User: The target is an anti-sigma factor antagonist from Nonomuraea: MAMLETVPAGRAGPSAPTIVHLSGEIDILTSKALRIQLLDALRSCTNTLIIDLSQVSFCDASGLTILIGIQNRARAMGIVLALTEPRPYMSRLLHITGLNRSFAMAT
The starting design is a nanobody: QVQLVESGGGLVQPGGSLRLSCAASRSLSGVIVAGWYRQAPGKERESVASHYGNGFTRYADSVKGRFTISRDNAKNTVYLQMNSLKPEDTAVYYCTTLYSGDSGLSWGQGTQVTVSS
How does it sit on the target?

Advisor: The binder's framework residues Y37, R45 and W107 lie against target loop residue I28, and E44 meets target L29. Y37 also hydrogen-bonds to target D60 and the S62 backbone. The binder's CDR loops mainly cover helices: CDR1 meets target A61 and T97, CDR2 the stretch from Y89 to T97, and CDR3 A61, S62 and T65. Numbering is sequential along each chain, with no antibody scheme. All structures and outcomes here are computed rather than measured, so real binding may differ.

User: What does Y52→F in CDR2 do to binding?

Advisor: Negative, by prediction. Binder Y52 rests on target L93, I96 and T97. Phenylalanine removes only the hydroxyl, yet the variant has no reliable pose, so contacts cannot explain the loss.

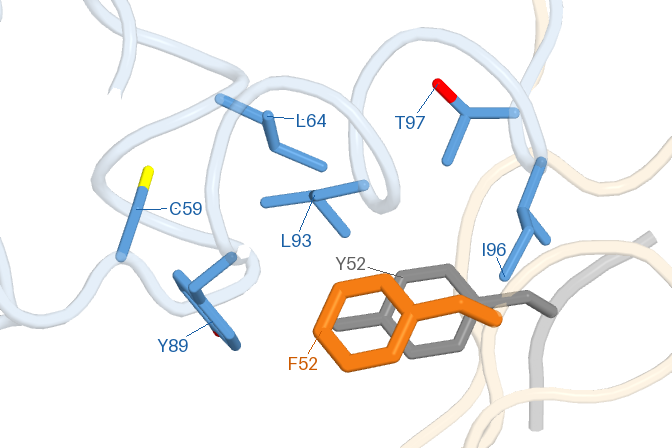
Y52→F, with the old side chain gray, the new one orange, and target residues including L93, I96 and T97 blue. Dashes in these pictures mark polar contacts in a single prediction; the text follows the consensus of the predictions, so the two can differ.

User: Would I32→F in CDR1 with S103→R in CDR3 be expected to bind less well than the parent sequence, the best design so far?

Advisor: Yes, weaker binding is predicted. Binder I32 contacts target T97, while S103 grazes target T65. Both replacements add bulk, but the variant cannot be placed confidently, and neither edit can be blamed alone.

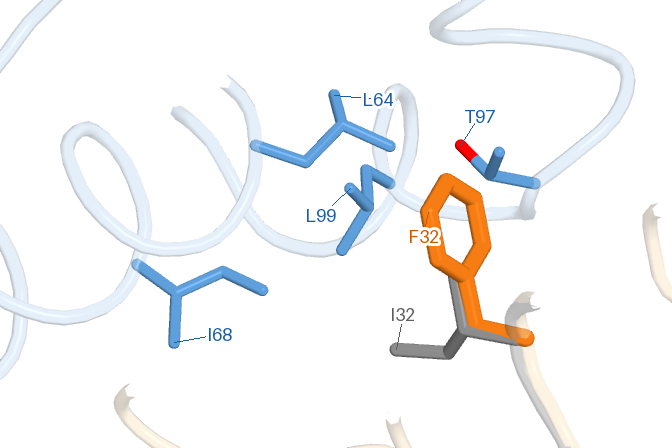
I32→F laid onto the parent's pose, with target L64, I68, T97 and L99.

User: How does S50→N in CDR2 affect the favorability of binding?

Advisor: It is predicted to go down. Binder S50 has no consistent target contact, and the asparagine variant's pose is uncertain, leaving the cause unclear.

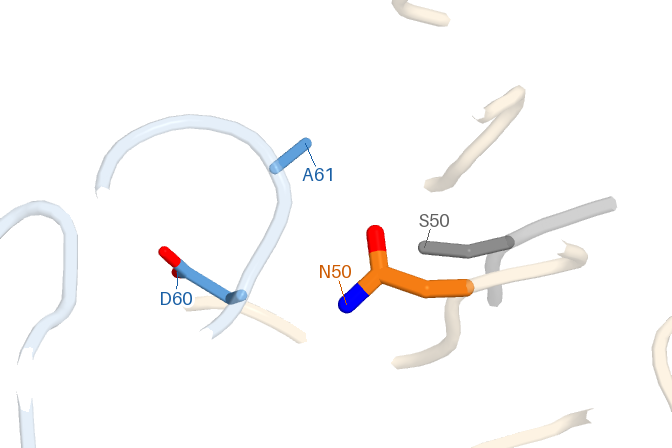
S50→N with target D60 and A61.

User: Does N54→D in CDR2, together with S103→A, weaken or strengthen binding?

Advisor: It weakens predicted binding. Binder N54 lies against target I96, and S103 brushes target T65. The pair adds a charge and removes a hydroxyl, but yields no dependable pose, and this step cannot separate the two effects.

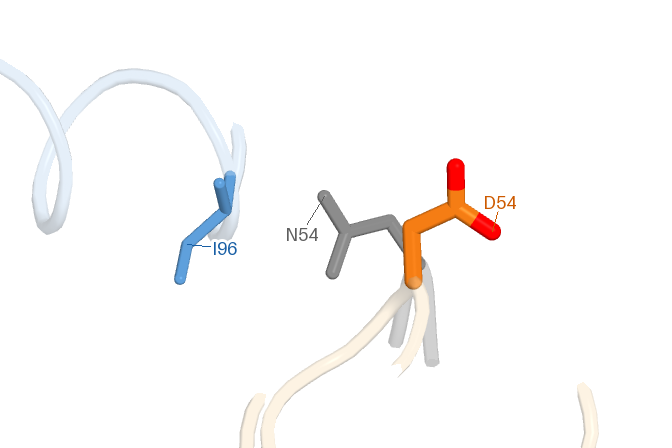
N54→D with target I96.

User: Is N54→E a favorable edit?

Advisor: Yes, strongly favorable in the prediction, and the variant becomes the parent sequence. Binder E54 still meets target I96, perhaps suiting it through its extra methylene. Elsewhere, binder I32 gains target L99, V33 gains target L64, and Y52 trades its contact with target I96 for a hydrogen bond to the C59 backbone. The benefit may come from this broader reseating.

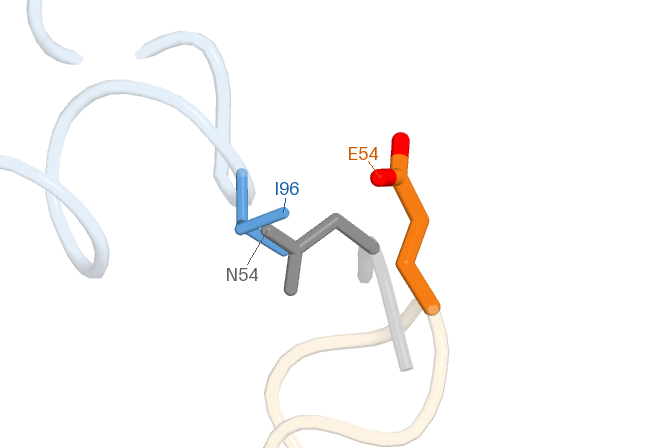
N54→E with target I96, the old binder laid onto the new pose.

User: What is the effect of S50→N on this parent sequence?

Advisor: Positive, as modelled, and the edit is kept. Binder S50 only skims target D60 and A61, whereas the longer asparagine presses against D60 and hydrogen-bonds to the A61 backbone. The same edit hurt earlier, so its value seems to depend on the seating that comes with E54.

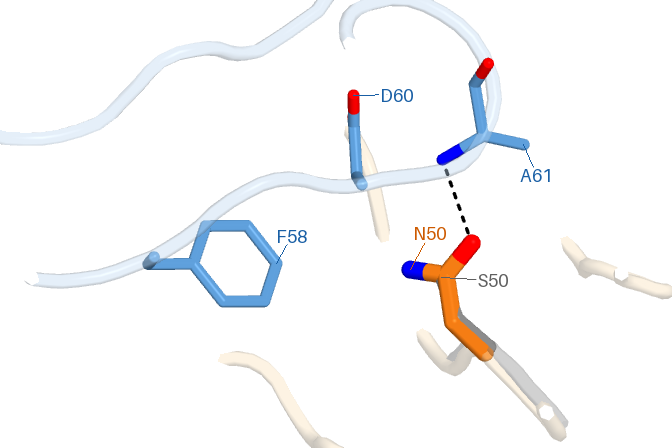
S50→N with target F58, D60 and A61.

User: Is weaker binding predicted for E54→L?

Advisor: No, comparable binding is expected, and E54 stays. Both side chains contact target I96, suggesting that nonpolar carbon matters more here than negative charge.

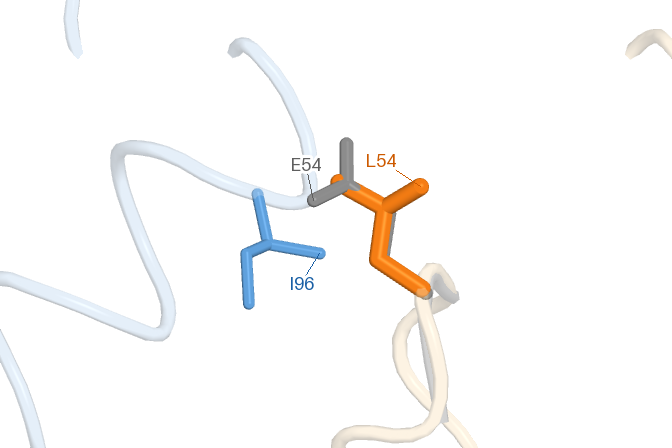
E54→L with target I96.

User: What happens to the favorability of binding with F56→W in CDR2?

Advisor: It falls in the prediction. Either ring lies against target Y89, R92, L93 and I96, and binder S47 even gains a hydrogen bond to target D60. The contacts do not explain the loss, though the larger ring may fit less comfortably.

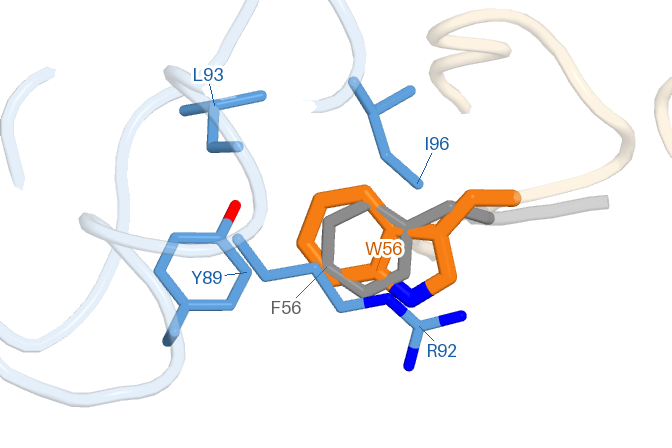
F56→W with target Y89, R92, L93 and I96.

User: Does F56→L strengthen or weaken binding?

Advisor: Neither; predicted binding holds steady, and F56 stays. Leucine reaches the same target residues, so this patch apparently accepts a hydrophobic side chain without a ring.

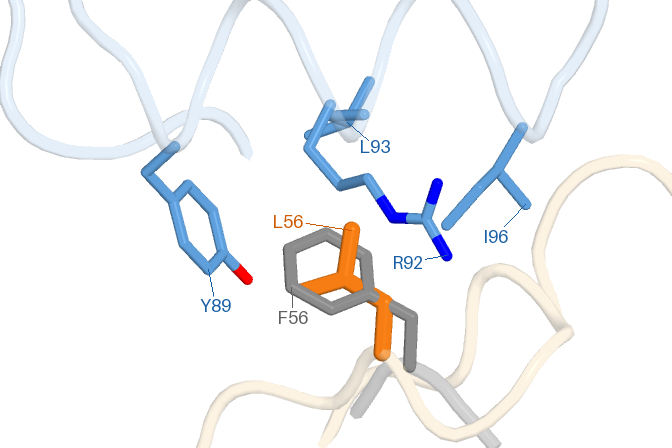
F56→L with target Y89, R92, L93 and I96.

User: Is S103→W favorable?

Advisor: It is predicted to be neutral and is not kept. Binder S103 lightly touches target T65, I68 and N72. Tryptophan makes fuller contact with N72, but covering this polar residue seems to add little.

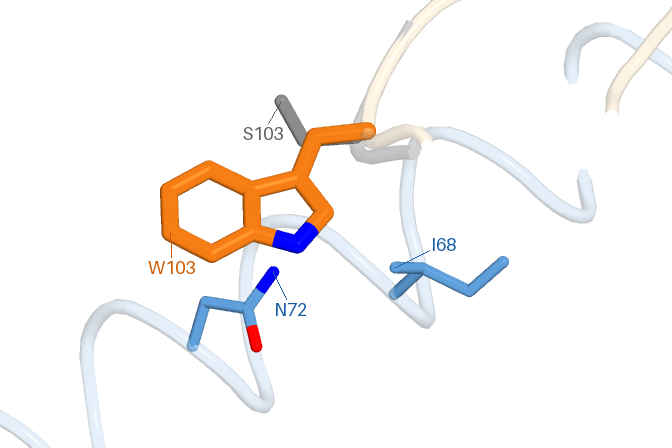
S103→W with target I68 and N72.

User: What is the effect of I32→G?

Advisor: Negative, as computed. Binder I32 nestles against target L99, while glycine, with no side chain, only grazes target T97. Binder Y52 gains a hydrogen bond to target Y89, but the lost hydrophobic contact or added loop flexibility probably outweighs it.

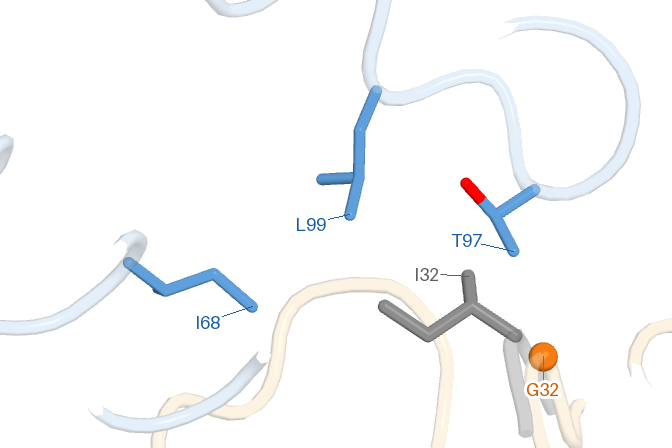
I32→G with target I68, T97 and L99.

User: Would L105→S in CDR3 be expected to bind less well than the parent sequence?

Advisor: Yes, weaker binding is predicted. Binder L105 covers target A61, S62 and T65, whereas serine offers just a hydrogen bond to T65. That bond competes with water and probably cannot repay the lost packing.

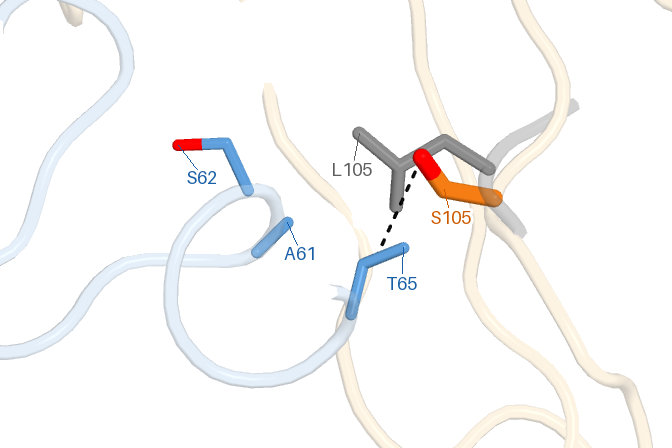
L105→S with target A61, S62 and T65.

User: How do Y52→D and S103→G together affect the favorability of binding?

Advisor: It drops sharply in the prediction. Binder Y52 lies against target L64, L93 and T97 and bonds to the C59 backbone. The variant adopts a different pose, with D52 forming salt bridges to target R43 and R73, and G103 only brushing target N72. A charge plausibly suits the ring's largely nonpolar site poorly, but the glycine may contribute too.

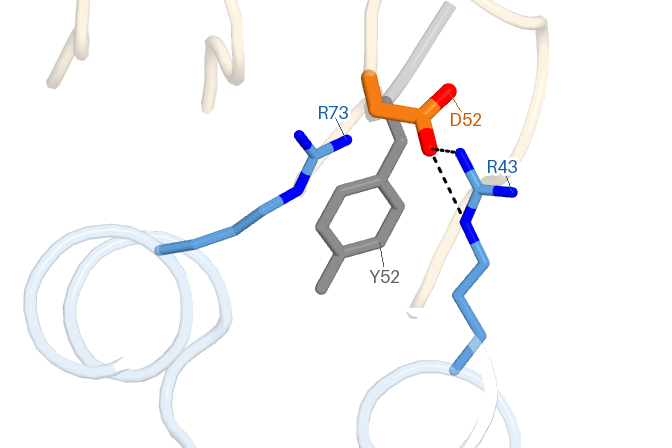
Y52→D with target R43 and R73, the old binder laid onto the new pose.

User: Does Y52→R weaken or strengthen binding?

Advisor: It greatly weakens predicted binding, and no trustworthy pose emerges. A flexible, charged arginine is probably a poor substitute for a ring against target L64 and L93.

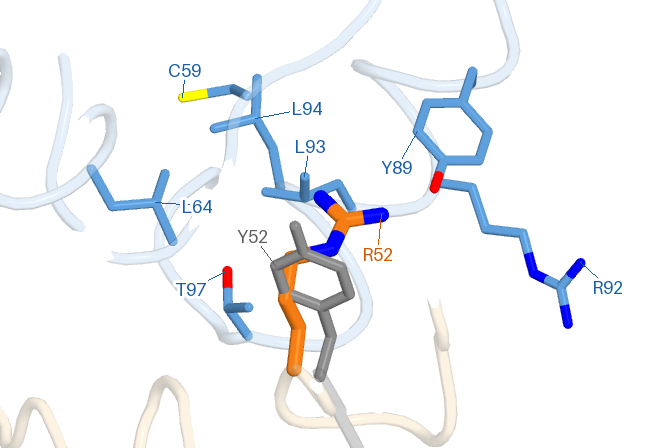
Y52→R laid onto the parent's pose, with target residues including C59, L64, L93 and T97.

User: Is F56→K a favorable edit?

Advisor: No, it is predicted to be highly unfavorable. Binder F56 covers target Y89, R92, L93 and I96, while the lysine variant cannot be placed reliably. Losing hydrophobic surface and bringing a positive charge near R92 could both matter.

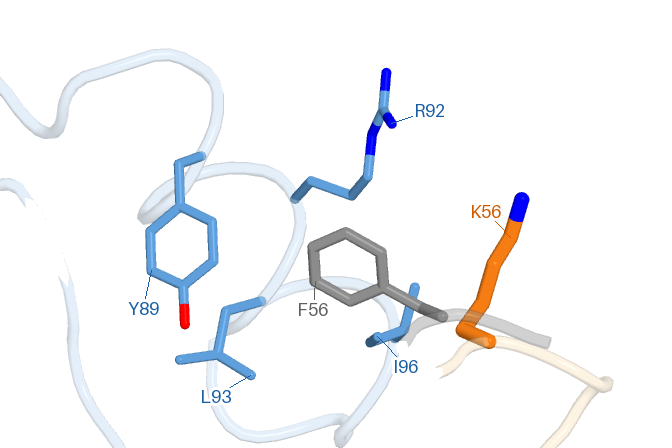
F56→K with target Y89, R92, L93 and I96.

User: What is the effect of I32→M with G104→D in CDR3?

Advisor: Positive, by prediction, and both enter the parent sequence. Binder M32 keeps target L99 and adds T97, while D104, like the glycine, hardly reaches target T65. Binder Y52 also gains a hydrogen bond to target Y89. Methionine's flexible reach may help, but neither edit is tested alone.

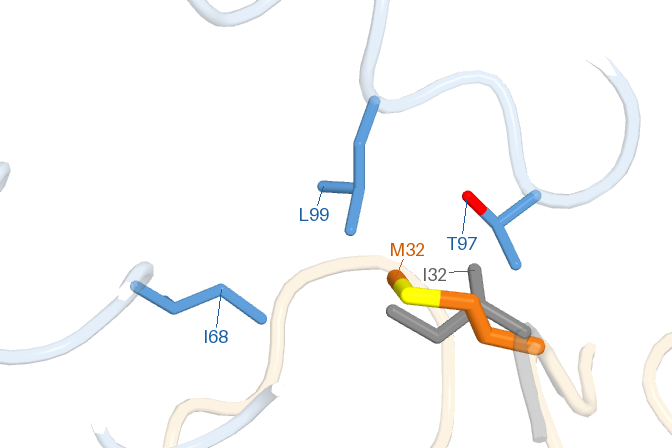
I32→M with target I68, T97 and L99.

User: Is weaker binding predicted for Y52→F on this parent sequence?

Advisor: No, comparable binding is expected, and Y52 stays. Phenylalanine loses the hydrogen bonds to target C59 and Y89 but retains L64, L93 and T97 and adds D60. The ring seems sufficient here, although the same edit hurt the starting design, perhaps because that interface had less support elsewhere.

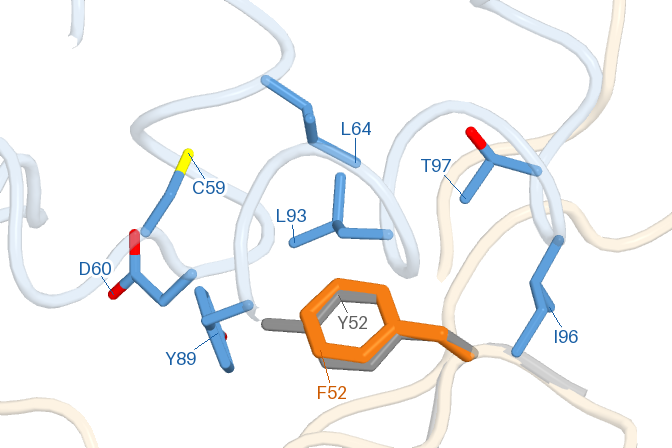
Y52→F with target residues including C59, D60, L64, Y89, L93 and T97.

User: How does S103→A alone affect the favorability of binding?

Advisor: It is essentially unaffected in the prediction, so S103 stays. Both residues merely skim target T65, I68 and N72. This hints that N54→D drove the earlier paired loss, though the parent sequence differs.

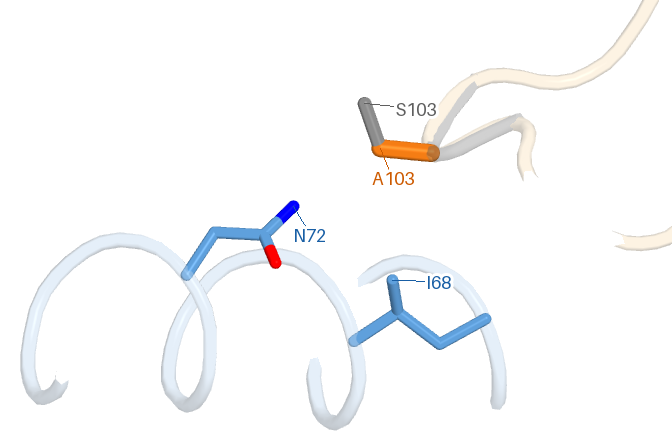
S103→A with target I68 and N72.

User: Does F56→L weaken or strengthen binding in this background?

Advisor: Neither, as modelled, and F56 stays. Leucine again meets target Y89, R92, L93 and I96. Binder E54 gains a backbone hydrogen bond to target R92 while Y52 loses its bond to target Y89, changes that may offset each other.

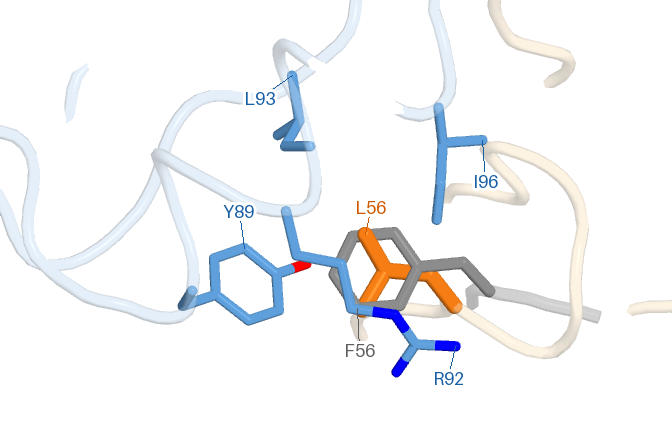
F56→L with target Y89, R92, L93 and I96.

User: Which design is best overall?

Advisor: The one carrying I32→M, S50→N, N54→E and G104→D, which has a confident modelled interface and is predicted to bind far better than the start: QVQLVESGGGLVQPGGSLRLSCAASRSLSGVMVAGWYRQAPGKERESVANHYGEGFTRYADSVKGRFTISRDNAKNTVYLQMNSLKPEDTAVYYCTTLYSGDSDLSWGQGTQVTVSS

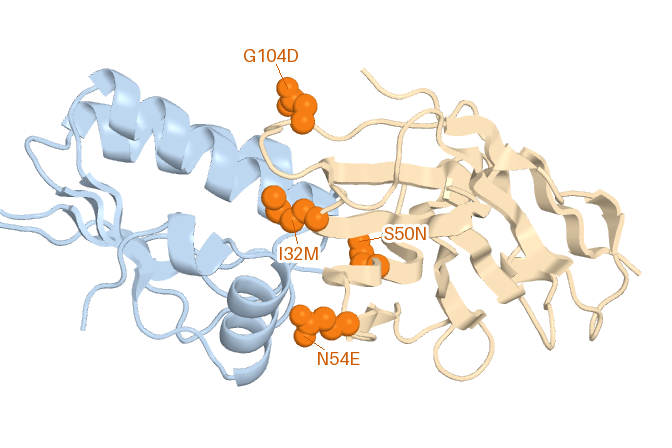
The whole final complex, with the target pale blue, the binder pale orange and side chains that differ from the start as orange spheres.

User: What does this target want from a binder?

Advisor: The predictions favor hydrophobic cover for its helices. That means a ring at binder position 52 against target L64, L93 and T97, phenylalanine or leucine at 56 against target Y89, R92, L93 and I96, methionine or isoleucine at 32 by target L99, and leucine at 105 over target A61, S62 and T65. Glutamate or leucine suits binder position 54 beside target I96, and with E54 present, asparagine at 50 is favored, bonding to the target's A61 backbone.

Binder Y37, E44, R45 and W107 hold the target's I28, L29 and D60 loops in both the starting and final models, though no step tests them. Binder position 103 tolerates alanine or tryptophan without gain.

The predictions disfavor charge at binder position 52, lysine or tryptophan at 56, glycine at 32 and serine at 105. They also favor retrying an edit once the interface has shifted, since S50→N and Y52→F each fare differently on different parent sequences.